Student: The target is arsenate reductase from Pseudomonadota.

Target sequence: MNTVIYGIPNCDSVKKARSWFESQDLSYTFIDFRKTAPSPLQVGNWIAAVGEKVLLNKRSTTWKNLSDDDRLKAEKGNALALLVAHPTLIKRPVLEHEGATTVGFNATDYATKFGR

Starting minibinder: MSFREEVRAEYERLMRARMGMFLQAFRVEVQIRWPSGGKPQSREEMRAIEALFREQYAEFKRVVLNAAIANVRERRRQ

Tutor: Every structure and outcome here comes from prediction rather than measurement.

Student: Does the binder replacement Q56E weaken or strengthen binding to the target?

Tutor: It weakens predicted binding. Position 56, on the binder's second helix, lies against target L41 as either glutamine or glutamate. The two are similar in size, so the likely cost is a negative charge beside a hydrophobic leucine. The starting design remains the template, the best design so far, on which each mutant is built.

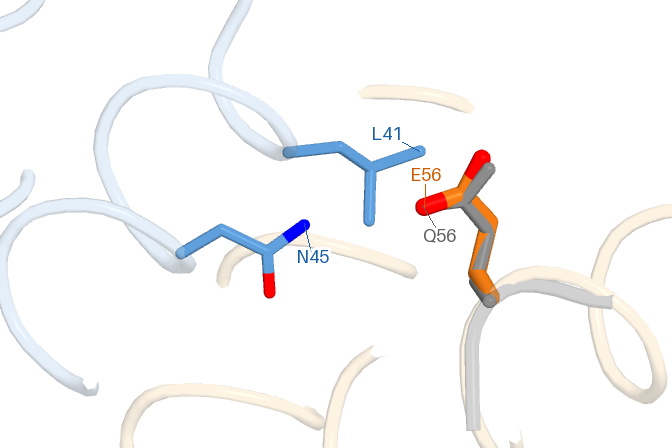
Q56E near target L41 and N45, with the old side chain gray, the new one orange and target residues blue. Dashes in these pictures mark polar contacts in a single prediction; the text counts only contacts that most of the models share.

Student: Is the Q24E mutant worse at binding than the template?

Tutor: No, it is predicted to be about equivalent. Q24, on the binder's first helix, hydrogen-bonds to target N78 and rests against target L80. Glutamate keeps the packing but loses the hydrogen bond, which suggests that the bond contributes little in this pose. The template keeps Q24.

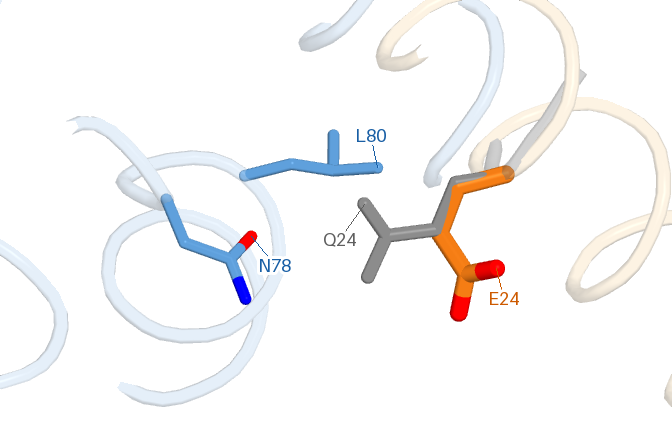
Q24E beside target N78 and L80.

Student: What is the expected effect of A17E on binding?

Tutor: Essentially none is expected. Neither alanine nor glutamate at this first-helix position makes a lasting contact with the target, so the added charge probably stays clear of the interface. A17 stays.

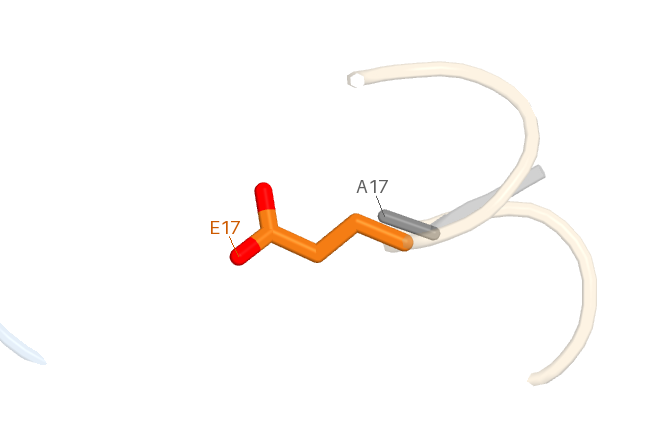
A17E, with no target residue close enough to draw.

Student: Does E12R weaken or strengthen binding?

Tutor: Neither; predicted binding holds steady. This reverses a charge on the first helix, but neither side chain consistently reaches the target, which may explain the indifference. The template is unchanged.

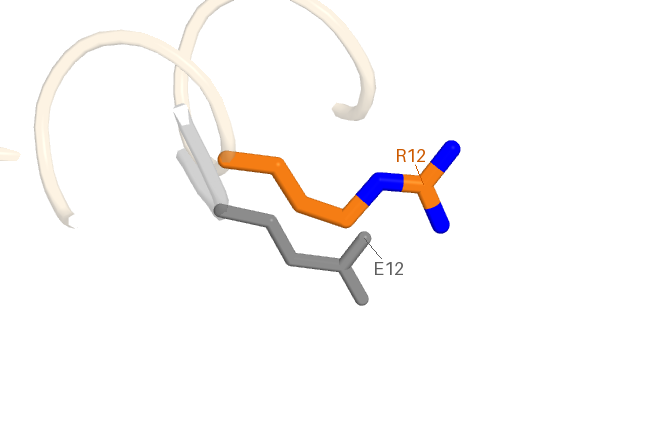
E12R, with no target residue within drawing range.

Student: Is the I32V mutant a worse binder than the template?

Tutor: Yes, it is predicted to be worse. Binder I32, on the first helix, sits against the ring of target P40. Valine is one carbon smaller and may not reach as well, but the mutant cannot be placed reliably on the target, so that remains a guess. I32 is retained.

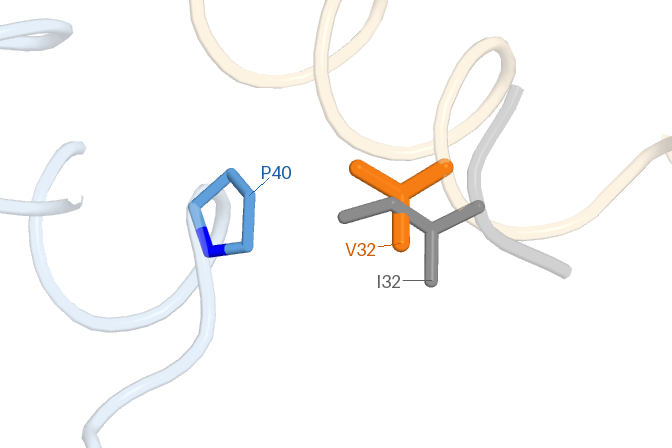
I32V next to target P40.

Student: What should I expect from S42T?

Tutor: No real change in computed binding. Binder position 42 lies in a loop, where neither serine nor the slightly bulkier threonine holds a contact with the target. The replacement is not carried forward.

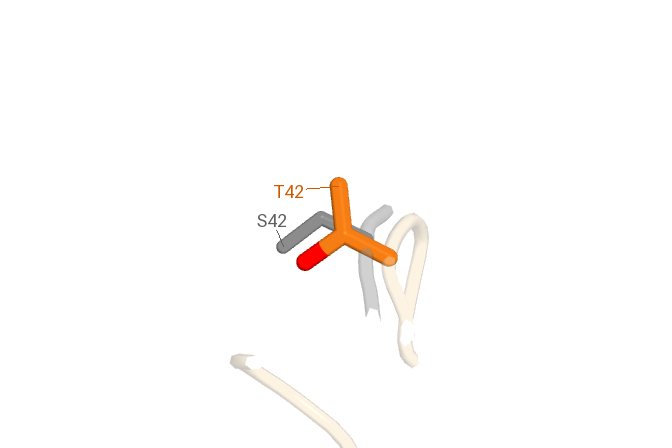
S42T, with no target residue near enough to show.

Student: Does F26P strengthen binding or weaken it?

Tutor: It greatly weakens predicted binding. The ring of binder F26 leans on target L41. Proline removes that aromatic surface and lacks the backbone NH needed for helical hydrogen bonding, so it may also distort the first helix. With no dependable pose for the mutant, these explanations cannot be separated. F26 stays.

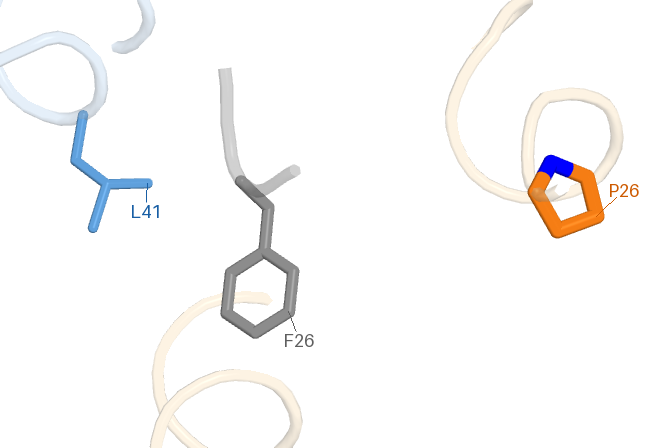
F26P laid onto the earlier design's pose, with target L41.

Student: Is Y57R worse at binding than the template?

Tutor: No, it is predicted to be better. Neither tyrosine nor arginine at this second-helix position touches the target consistently, so the contacts do not explain the gain. The Y57R mutant becomes the template.

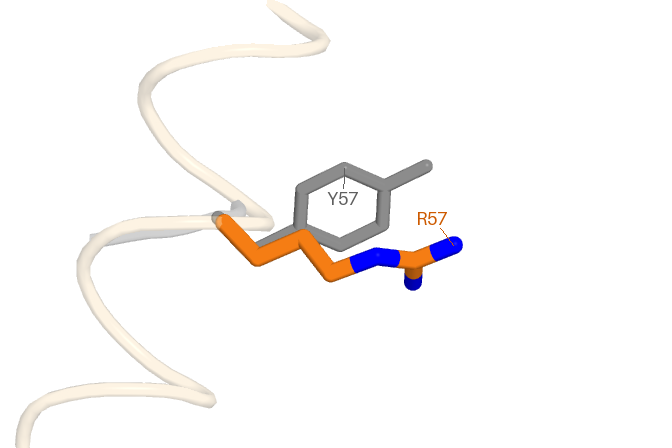
Y57R, with no target residue close enough to appear.

Student: What is the expected effect of Q56H?

Tutor: It is expected to enhance binding greatly. Histidine lies against target L41, as glutamine does, but the binder shifts. Binder F22 now meets target L41, binder V28 reaches target L80, and binder E29 meets target P40. In exchange, binder R18 loses its hydrogen bond to the backbone of target A48, binder A25 leaves target L80, and binder F26 leaves target L41.

A flat, mostly uncharged ring plausibly suits the leucine better than glutamine's amide or glutamate's charge, though the gain may also come from the rearranged packing. The template now carries Q56H/Y57R.

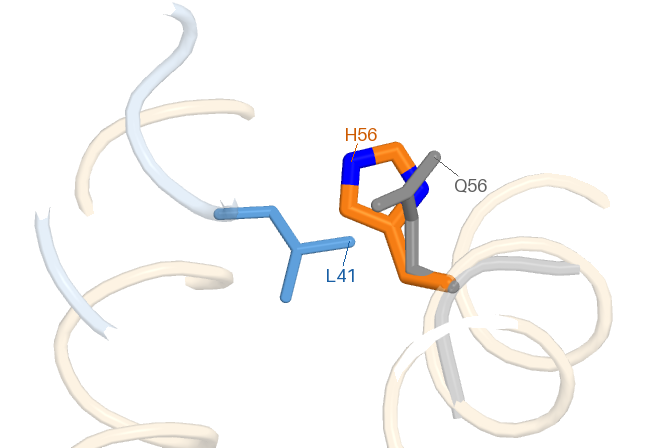
Q56H beside target L41, with the old binder laid onto the new pose.

Student: On this template, does Q24E weaken or strengthen binding?

Tutor: It sharply weakens modelled binding. Here binder Q24 only grazes target G77, N78 and L80. Glutamate settles against L80 and the pose moves. Binder R18 regains its hydrogen bond to target A48, binder M21 trades target L80 for A48, binder A25 trades target P40 for L80, and binder F22 loses target L41.

The same replacement is harmless in the starting design, so its cost here probably comes from upsetting the newer arrangement. Q24 stays.

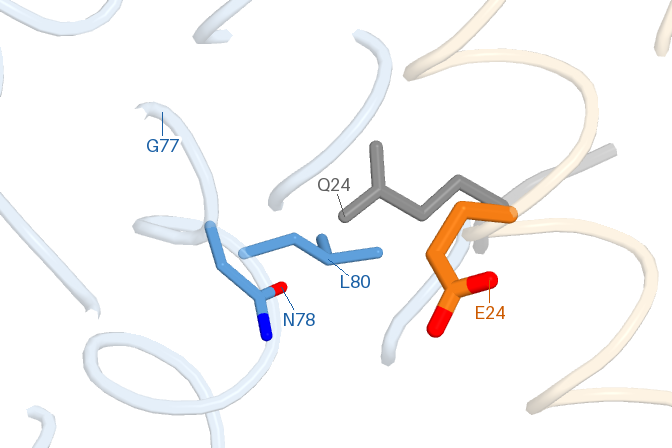
Q24E with target G77, N78 and L80.

Student: Is the R77K mutant worse at binding than the template?

Tutor: No, the prediction is about the same. Binder R77, at the end of the second helix, just brushes target T112. Lysine keeps the positive charge but has no persistent contact, so that light touch seems dispensable. The template keeps R77.

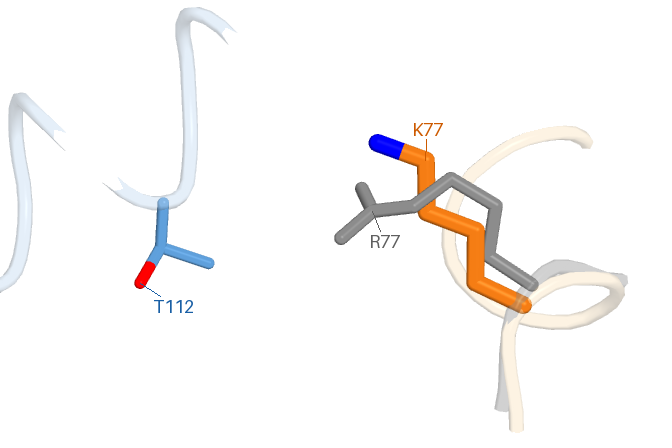
R77K near target T112.

Student: How is R18Q expected to affect binding?

Tutor: It is expected to diminish binding greatly. Both side chains reach target A48 from the first helix, but the pose changes. Binder M21 and V28 lose target L80, and binder F22 loses target L41. Instead, binder A25 meets both leucines and binder F26 returns to target L41. Arginine's length or charge may help hold the favored orientation, even without a hydrogen bond to the target. R18 is kept.

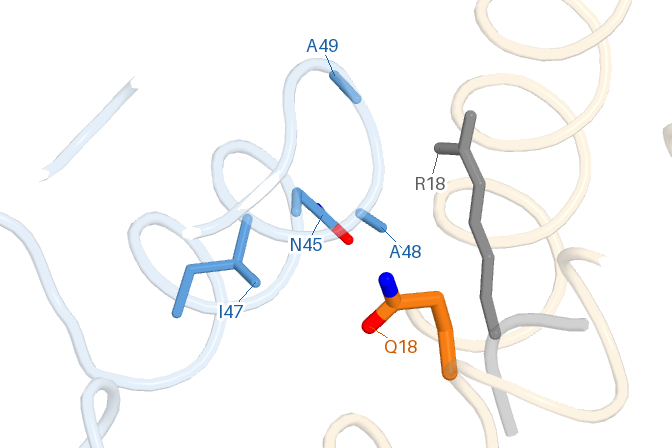
R18Q with target N45, I47, A48 and A49.

Student: Does F22W weaken or strengthen binding?

Tutor: It weakens binding in the prediction. Tryptophan at this first-helix position still rests on target L41, so no lost contact accounts for the result. Its larger ring system may simply fit less comfortably than phenylalanine's single ring. The template keeps F22.

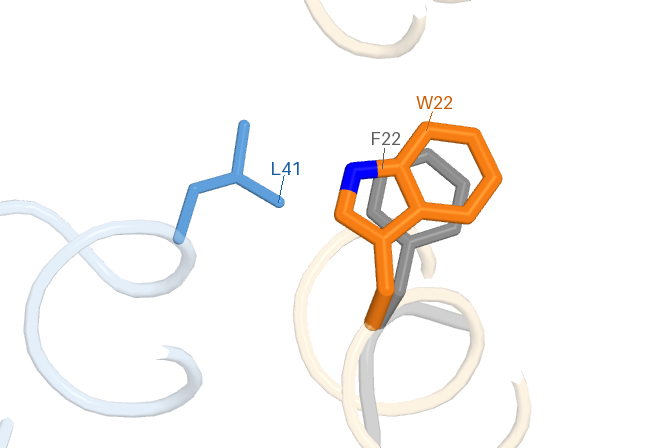
F22W beside target L41.

Student: Is A70L worse at binding than the template?

Tutor: Yes, it is predicted to be far worse. Binder A70, on the second helix, fits against G99 and A100 of the target. Leucine, though larger, only skims A100, and the binder moves. Binder M21 slips from target L80 to A48, binder A25 moves from target P40 to L80, and binder F22 leaves target L41, while binder R18 recovers its hydrogen bond to target A48. There seems to be too little room for leucine, and A70 stays.

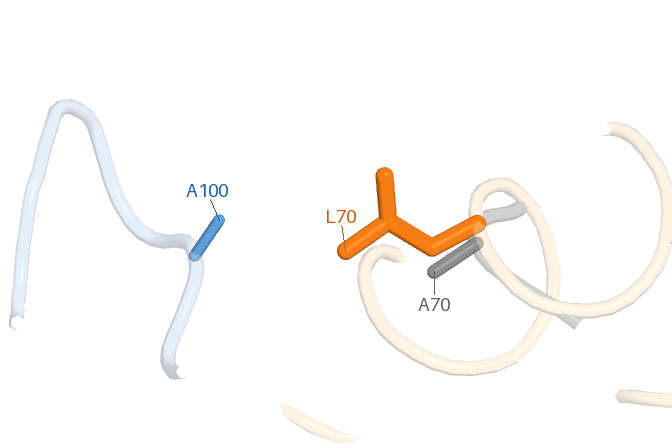
A70L near target A100, with the old binder laid onto the new pose.

Student: What is the expected effect of A70H?

Tutor: A large loss of binding is expected. Histidine keeps no stable contact where alanine touches target G99 and A100, and the pose shifts again. Binder F22, A25 and V28 lose target L41, P40 and L80, respectively. Binder R18 hydrogen-bonds to target A48 again, and binder A25 and E29 pick up target L80 and L41, respectively. Since a hydrophobic and a polar replacement both fare badly, size is the likelier problem. The template is unchanged.

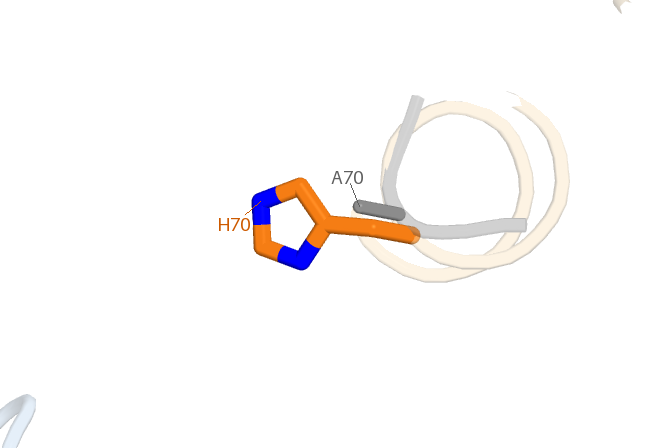
A70H, with the old binder laid onto the new pose and no target residue close enough to draw.

Student: Does A25Q weaken or strengthen binding?

Tutor: It greatly weakens predicted binding. The methyl group of binder A25, on the first helix, sits against target P40. A longer, polar glutamine could crowd this hydrophobic spot, but the mutant's placement is too uncertain to confirm that. A25 is retained.

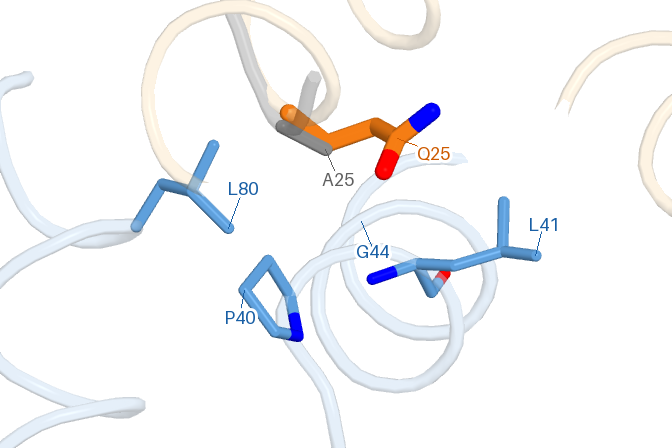
A25Q with target P40, L41, G44 and L80.

Student: Which design is best overall?

Tutor: The Q56H/Y57R mutant. Its predicted binding is far better than that of the starting design, and its interface is modelled with confidence.

Final sequence: MSFREEVRAEYERLMRARMGMFLQAFRVEVQIRWPSGGKPQSREEMRAIEALFREHRAEFKRVVLNAAIANVRERRRQ

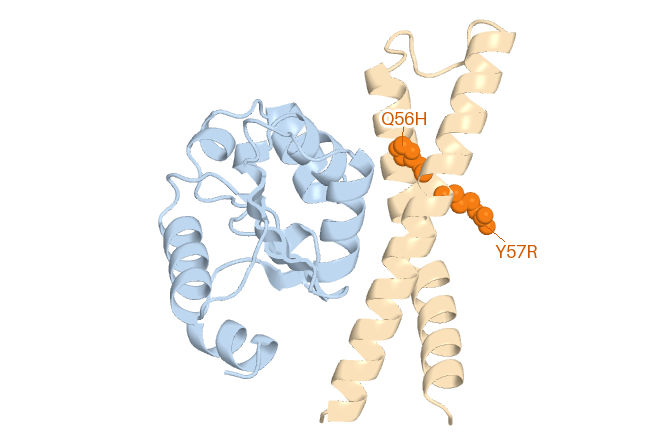
The whole final complex, with the target pale blue, the binder pale orange and the Q56H/Y57R side chains as orange spheres.

Student: What does this target want from a binder?

Tutor: The predictions favor close, largely hydrophobic packing around target P40, L41 and L80. On the binder's first helix, M21 covers target G44, I47 and L80, while binder V28 bridges target P40 and L80. Binder A25 and E29 also meet target P40. Binder F22, H56 and E59 gather around target L41, with phenylalanine preferred to tryptophan at 22, and histidine to glutamine or glutamate at 56.

Further along, binder R18 rests on target A48, binder V63 on target N45, and binder A70 on target G99 and A100. The predictions favor a long arginine at binder position 18 and small alanines at 25 and 70. They also favor arginine at 57, for no reason visible in the contacts.

They disfavor bulk at binder positions 25 and 70, glutamate at 56, and glutamate at 24 once Q56H/Y57R is present. Proline at 26 and valine at 32 are disfavored too, though tested only in the starting design. Overall, they favor keeping binder F22 on target L41 over recovering the hydrogen bond to target A48, which returns only in mutants predicted to bind far worse.